Client: What surface does this minibinder cover on the pyrin domain of human NACHT, LRR and PYD domains-containing protein 13?

The target sequence is: MNFSVITCPNGGTNQGLLPYLMALDQYQLEEFKLCLEPQQLMDFWSAPQGHFPRIPWANLRAADPLNLSFLLDEHFPKGQAWKVVLGIFQTMNLTSLCEKVRAEMKE

The starting binder is: NSYANMSIAELREEIQLLKFIIFLQQIRIARLKSAPDQSESVRRSIREKTEQLAQYRAELAEVKRALRAAQ

Folding the sequences together gives this model.
């Protein structure tokens, strides 16, 4: 099995987020989901830039960490979910998780 | 100064990430300011997040300067 061509880890994929989402307690998980609320993101990605994928709030609100990882993988361009997760973790002051995510993104 | 070695594409990606972080922080501050009970805990959170927002904005300015220098 040859990993050298396809194994720039997480640089071009949205895979591998689950351990970091599982590290969130219930309050942190709910806060994380609110950062992705479709109405909030529509205000950010104004109509002229309106190519941001929208995760239905019903699906997002109900998701456990595993389902959330699938939702992120399904809705974001490859590699973009890692940057979004990092951004949200930064605003939540999750310093240890931010360091771990940054380290994995460099690989 | 760490931005001096980044490519134009990497700098543009960093700018987008910082803009996203700034937007989220503005939303969090607005929600705190709209809270019906403006307790000391709420006011402290507003002050802390406002300080963080200023730091993010300073970082964004640094990345923009690096992008201009690279172009």
């Amino acid at each position: 099995m040859n990993f050298s061509v396809i194994t720039c880890p997480n640089g071009g994929t949205n895979q591998g987020l689950l351990p970091y989402l599982m590290a969130l307690d219930q309050y942190q998980l709910e806060e994380f989901k609110l950062c992705l609320e479709p109405q909030q993101l529509m205000d950010f990605w104004s109509a002229p830039q309106g190519h941001f994928p929208r995760i239905p709030w019903a699906n997002l609100r109900a998701a456990d960490p595993l389902n959330l990882s699938f939702l992120l993988d399904e809705h974001f361009p490859k590699g973009q979910a890692w940057k979004v997760v990092l951004g949200i973790f930064q605003t939540m002051n999750l310093t240890s998780l931010c360091e771990k995510v940054r380290a994995e993104m460099k690989e | 100064n760490s931005y001096a070695n980044m490519s134009i594409a990497e700098l543009r990606e960093e700018i987008q990430l910082l803009k996203f972080i700034i937007f989220l922080q503005q939303i969090r501050i607005a929600r705190l300011k709209s809270a019906p009970d403006q307790s000391e805990s709420v006011r402290r959170s507003i002050r802390e997040k406002t300080e963080q927002l200023a730091q993010y904005r300073a970082e964004l300015a640094e990345v923009k300067r690096a992008l201009r220098a690279a172009q």

Consultant: It covers a mostly helical, hydrophobic patch with a polar rim. In binder helix 1, Phe20, Ile21 and Leu24 rest on a surface including target Phe44, Val84, Gly87, Ile88 and Thr91, while Arg28 and Arg31 pair with target Glu31 and Glu37. Helix 2 reaches target Gln90 and Asn93. All structures and binding effects here are computed, not measured.

Client: Call the best design so far the parent. What does Lys49→Gln do to it?

Consultant: Predicted affinity is essentially unchanged, so the parent stays. Either side chain on helix 2 only grazes target Thr91 and Asn93, suggesting that the charge matters little.

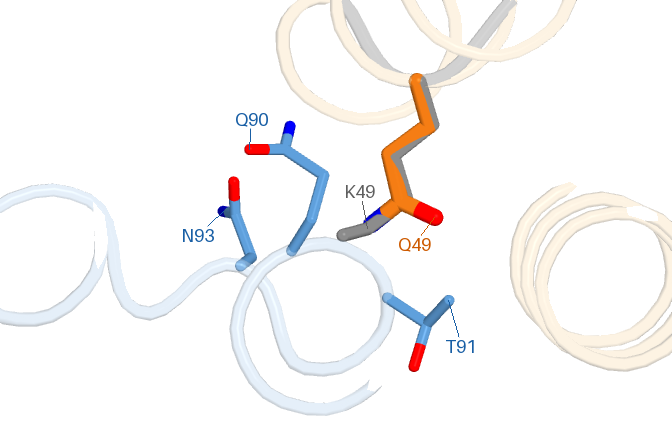
Lys49→Gln near target Gln90, Thr91 and Asn93, with the old side chain gray, the new one orange and target residues blue. Dashes in these pictures mark polar contacts in a single prediction; the text follows the consensus of the predictions, so the two can differ.

Client: And Arg28→Lys?

Consultant: Predicted affinity rises sharply, and this mutant becomes the parent. Lysine gives up arginine's packing but keeps the salt bridge to target Glu31 and the hydrogen bond to Thr91, adding another to that threonine's backbone. Its compact charged tip probably fits between these partners better than arginine's broad one.

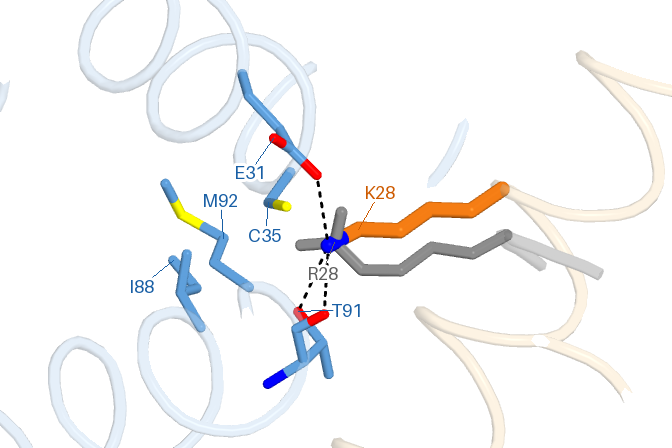
Arg28→Lys with target Glu31, Cys35 and Thr91.

Client: What about Phe23→Ile + Gln25→Tyr + Arg31→Ser?

Consultant: Predicted binding holds level, and the parent stays. In a shifted pose, Ile23 meets target Phe44 and Trp45, and Tyr25 lies against target Gln90 and Thr91. Ser31 loses arginine's links to target Glu37 and Gln40, so gains and losses along helix 1 may cancel.

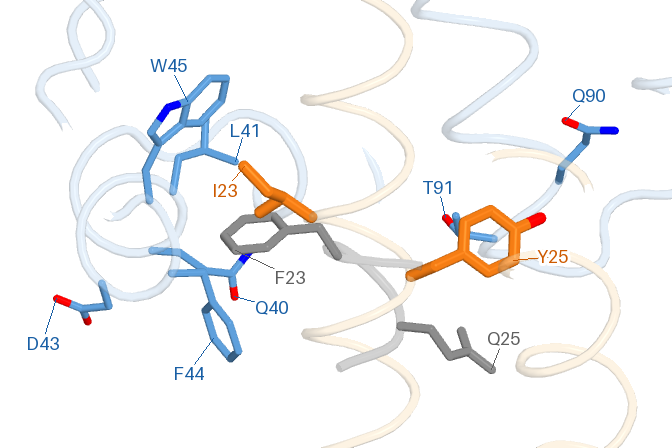
Phe23→Ile + Gln25→Tyr with target Phe44, Trp45, Gln90 and Thr91.

Client: How does Glu13→Asp + Lys19→Asn fare?

Consultant: This mutant is predicted to bind worse and is dropped. The binder moves, with Asp13 touching target Phe3 and Asn19 touching target Phe44. Glu13's salt bridge to target Lys83 disappears, perhaps because aspartate is shorter, but neither helix 1 mutation can be blamed alone.

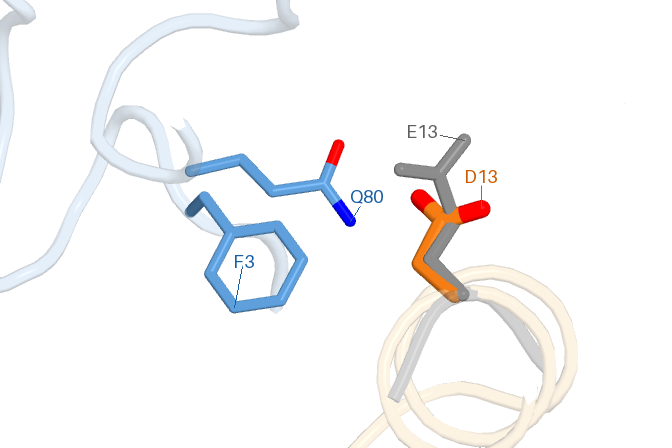
Glu13→Asp with target Phe3 and Gln80.

Client: And Ile21→Leu?

Consultant: Predicted affinity probably falls, so isoleucine stays. It contacts target Gly87, Gln90 and Thr91, whereas leucine retains only Gly87 as the pose changes. Branching close to the backbone may suit this spot.

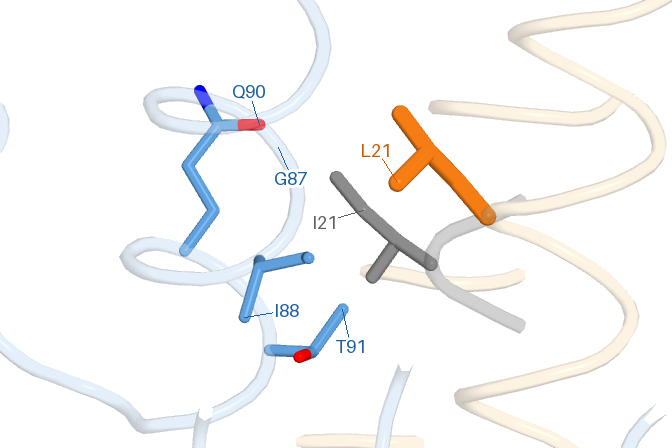
Ile21→Leu with target Gly87, Gln90 and Thr91.

Client: What happens with Gln52→Asn?

Consultant: It is predicted to diminish binding greatly and is discarded. Glutamine reaches from helix 2 to hydrogen-bond with target Asn93, while asparagine merely brushes target Gln90, and the binder shifts. The same amide on a shorter stalk apparently cannot span the gap.

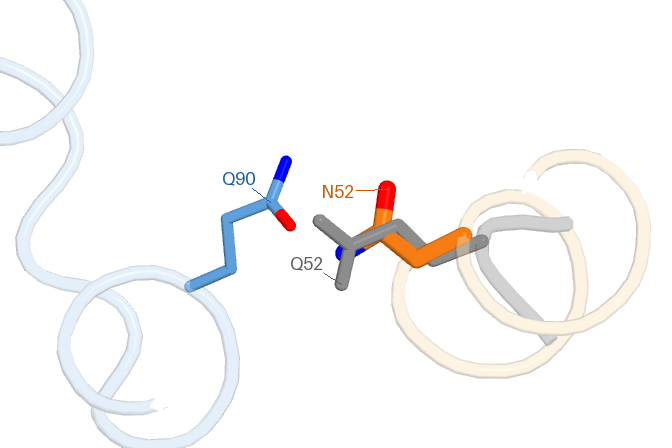
Gln52→Asn beside target Gln90.

Client: And Phe20→Tyr?

Consultant: Predicted affinity falls steeply, so phenylalanine remains. Tyrosine still touches target Val84, Gly87 and Ile88 but trades Phe44 for Leu41 and Trp45. Its hydroxyl may be costly to bury in such nonpolar surroundings.

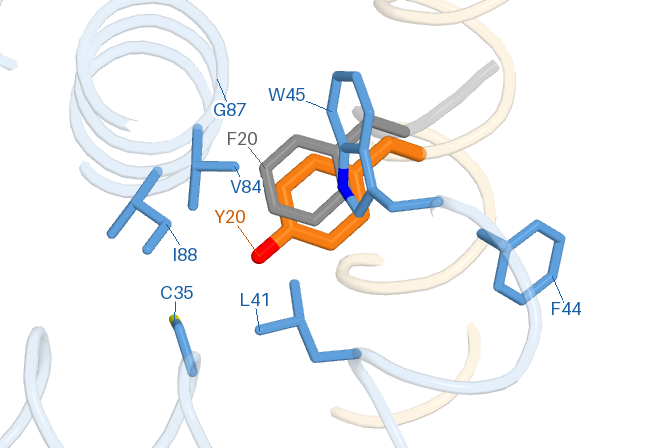
Phe20→Tyr among target Leu41, Phe44, Trp45, Val84 and Ile88.

Client: What does Phe23→Glu do?

Consultant: The mutant is predicted to bind about as well, leaving the parent in place. The ring's packing against target Gln40, Leu41, Asp43 and Phe44 goes, and glutamate sits near the like-charged Asp43. The ring may be dispensable, or the altered pose may compensate through new contacts at the target's N-terminus.

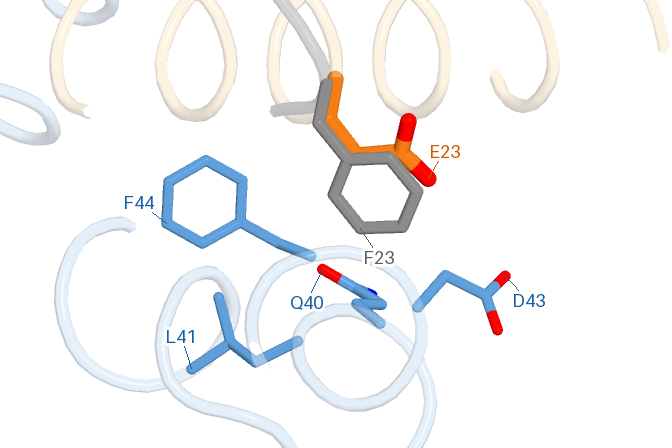
Phe23→Glu with target Gln40, Leu41, Asp43 and Phe44.

Client: And Lys19→Gln?

Consultant: Predicted affinity hardly moves, and lysine stays. Both long polar side chains just skim target Phe44, so the charge seems unnecessary.

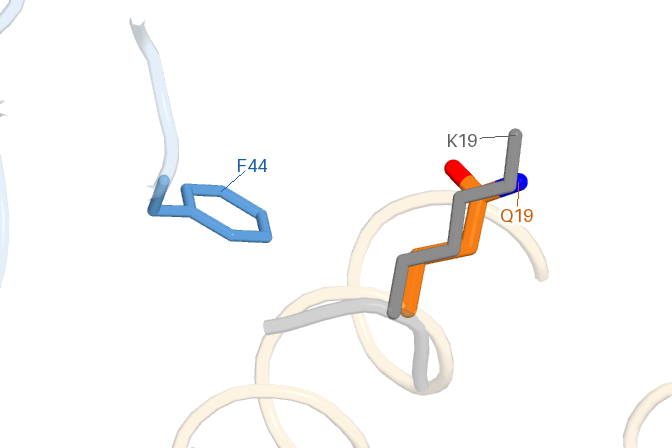
Lys19→Gln beside target Phe44.

Client: How about Lys19→Ile?

Consultant: That is predicted to diminish binding and is not kept. Isoleucine gains contact with target Gln49, but binder Ile21 loses target Thr91, and binder Tyr56 loses its hydrogen bond to target Gln90. A branched hydrophobic residue here may disturb how the helix sits.

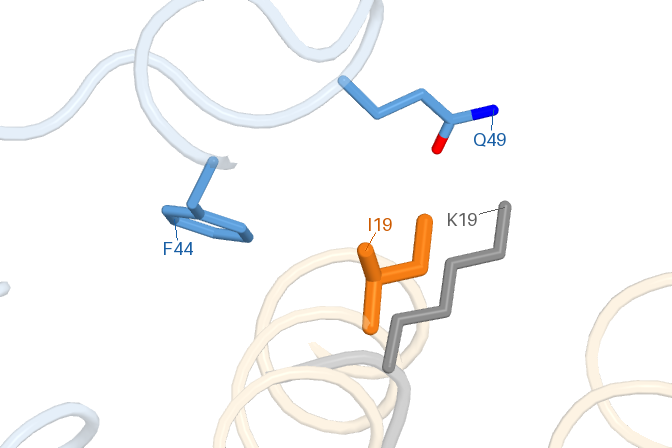
Lys19→Ile with target Phe44 and Gln49.

Client: What of Ile21→Val + Ile27→Tyr + Tyr56→Phe?

Consultant: Together they are predicted to boost binding, giving a new parent. Val21 preserves isoleucine's contacts. Position 27 exchanges target Gln40 for packing against Pro38 and a hydrogen bond to Glu37, a pairing suited to tyrosine's ring and hydroxyl. Phe56 gives up the bond to target Gln90's backbone and rests on Thr91. No single mutation can take the credit.

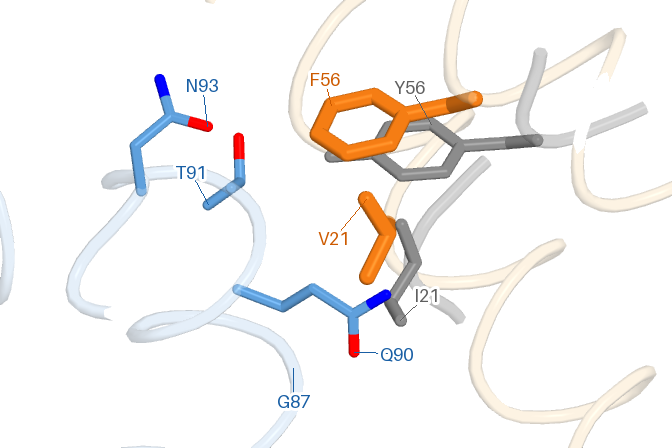
Ile21→Val + Tyr56→Phe with target Gly87, Gln90, Thr91 and Asn93.

Client: And Phe23→Ser?

Consultant: Predicted affinity rises slightly, and serine is carried forward. It abandons the ring's contacts with target Pro38, Gln40 and Phe44 and scarcely reaches Leu41. However, binder Phe20 gains target Met42, and binder Leu24 gains target Leu41, so removing bulk may let these neighbors settle in.

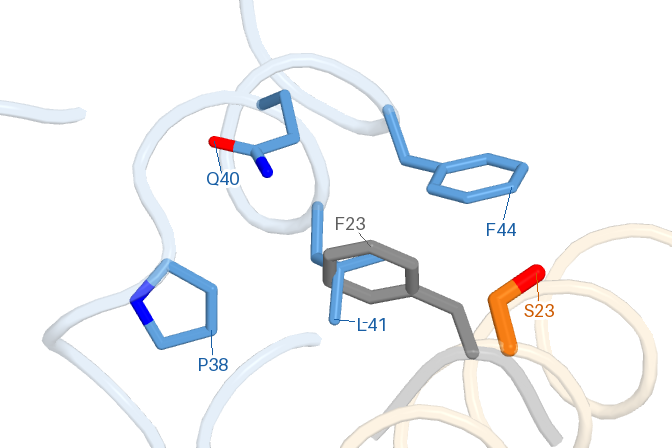
Phe23→Ser with target Pro38, Gln40, Leu41 and Phe44.

Client: What does Glu14→Trp do?

Consultant: The mutant is predicted to bind far worse and is set aside. In the parent, this helix 1 glutamate forms a salt bridge with target Arg102. Tryptophan instead leans on target Phe3, apparently a poor exchange for the charge pair.

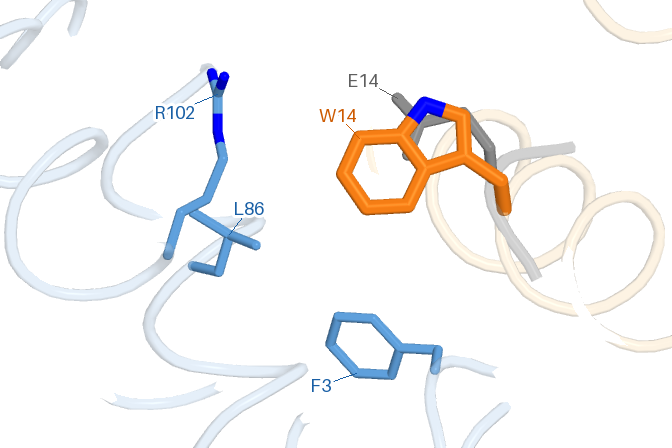
Glu14→Trp with target Phe3, Leu86 and Arg102.

Client: And Lys19→Trp + Ser23→Val?

Consultant: Predicted affinity falls, so the parent stands. Glancing contacts become real packing, with both new residues on target Leu41 and Trp19 also on target Phe44. Yet binder Phe56 loses target Thr91, so added bulk on one edge may loosen the other.

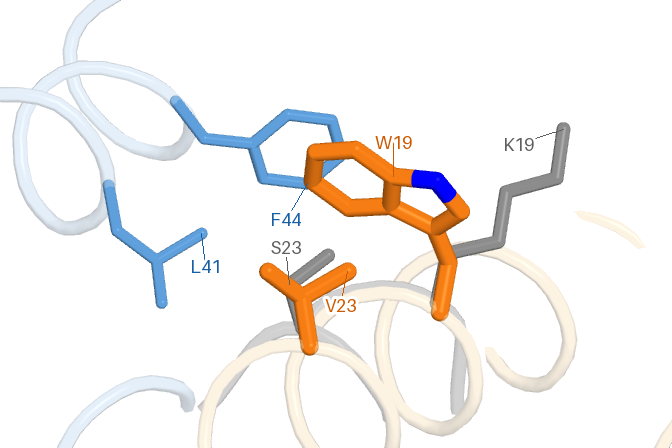
Lys19→Trp + Ser23→Val with target Leu41 and Phe44.

Client: How does Gln25→Thr + Tyr27→Met + Lys28→Asn fare?

Consultant: It is predicted to diminish binding severely and is rejected. The pose changes, with position 25 still only grazing target Thr91 and Met27 trading target Pro38 for Gln40. Short, neutral Asn28 loses both the salt bridge to target Glu31 and the hydrogen bond to Thr91. That is a plausible cause, though it is not isolated.

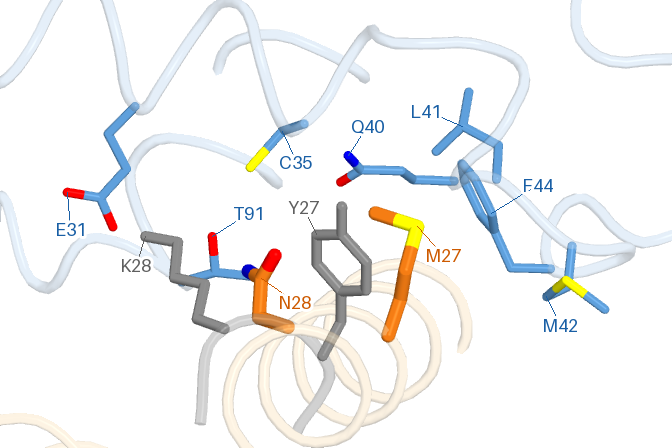
Tyr27→Met + Lys28→Asn with target Glu31, Gln40, Leu41 and Thr91.

Client: And Asn1→Ser + Gln55→Arg?

Consultant: This mutant is predicted to bind slightly better and becomes the parent. Neither the binder's N-terminal residue nor position 55 in helix 2 holds a lasting target contact before or after, so contacts do not explain the gain.

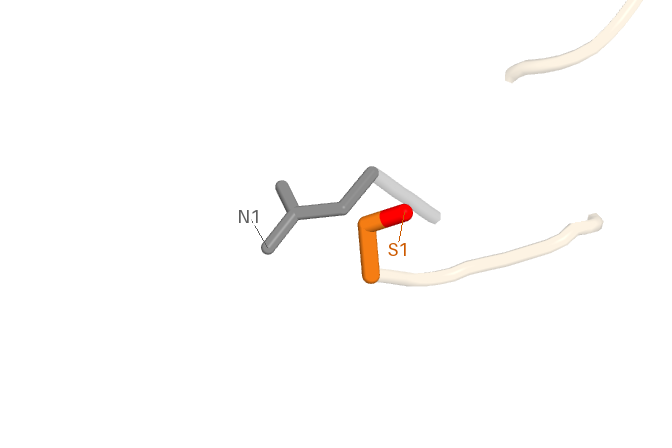
Asn1→Ser, with no target residue near enough to draw.

Client: Which design comes out best overall?

Consultant: That latest parent, which is predicted to bind far better than the start. It carries Asn1→Ser + Ile21→Val + Phe23→Ser + Ile27→Tyr + Arg28→Lys + Gln55→Arg + Tyr56→Phe.

Its sequence is: SSYANMSIAELREEIQLLKFVISLQQYKIARLKSAPDQSESVRRSIREKTEQLARFRAELAEVKRALRAAQ

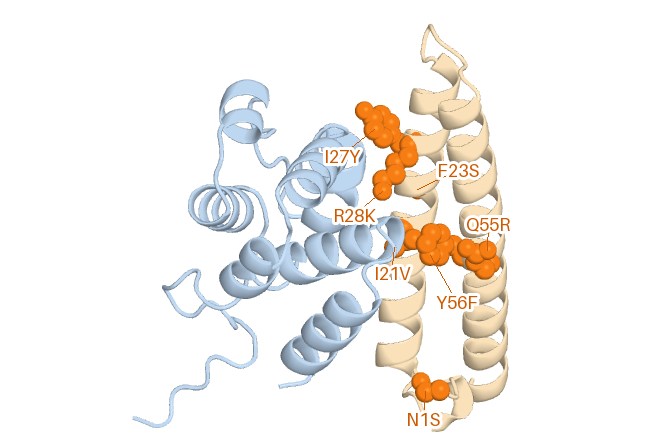
The final complex, with the target pale blue, the binder pale orange and side chains that differ from the start as orange spheres.

Client: So what does this target want from a binder?

Consultant: The predictions favor a nonpolar center on helix 1: phenylalanine at 20 beside target Phe44, Trp45 and Val84, valine or isoleucine at 21 over target Gly87 and Thr91, and Leu24, never varied, against target Cys35 and Ile88. Binder Tyr27 and Phe56 extend the packing, though their support comes only from a combined mutant.

Around that center, they favor polar side chains with enough reach, especially Lys28 for target Glu31 and Thr91, Gln52 for target Asn93, and Glu14 for target Arg102. Binder Glu13 and Arg31 add salt bridges to target Lys83 and Glu37. At the binder's edge, a small serine suffices at 23, and lysine or glutamine suits 19.

They disfavor a ring hydroxyl at 20, shortening or removing those key polar links, hydrophobic bulk at 19, and probably leucine at 21. Extra packing at the edge does not by itself raise predicted affinity.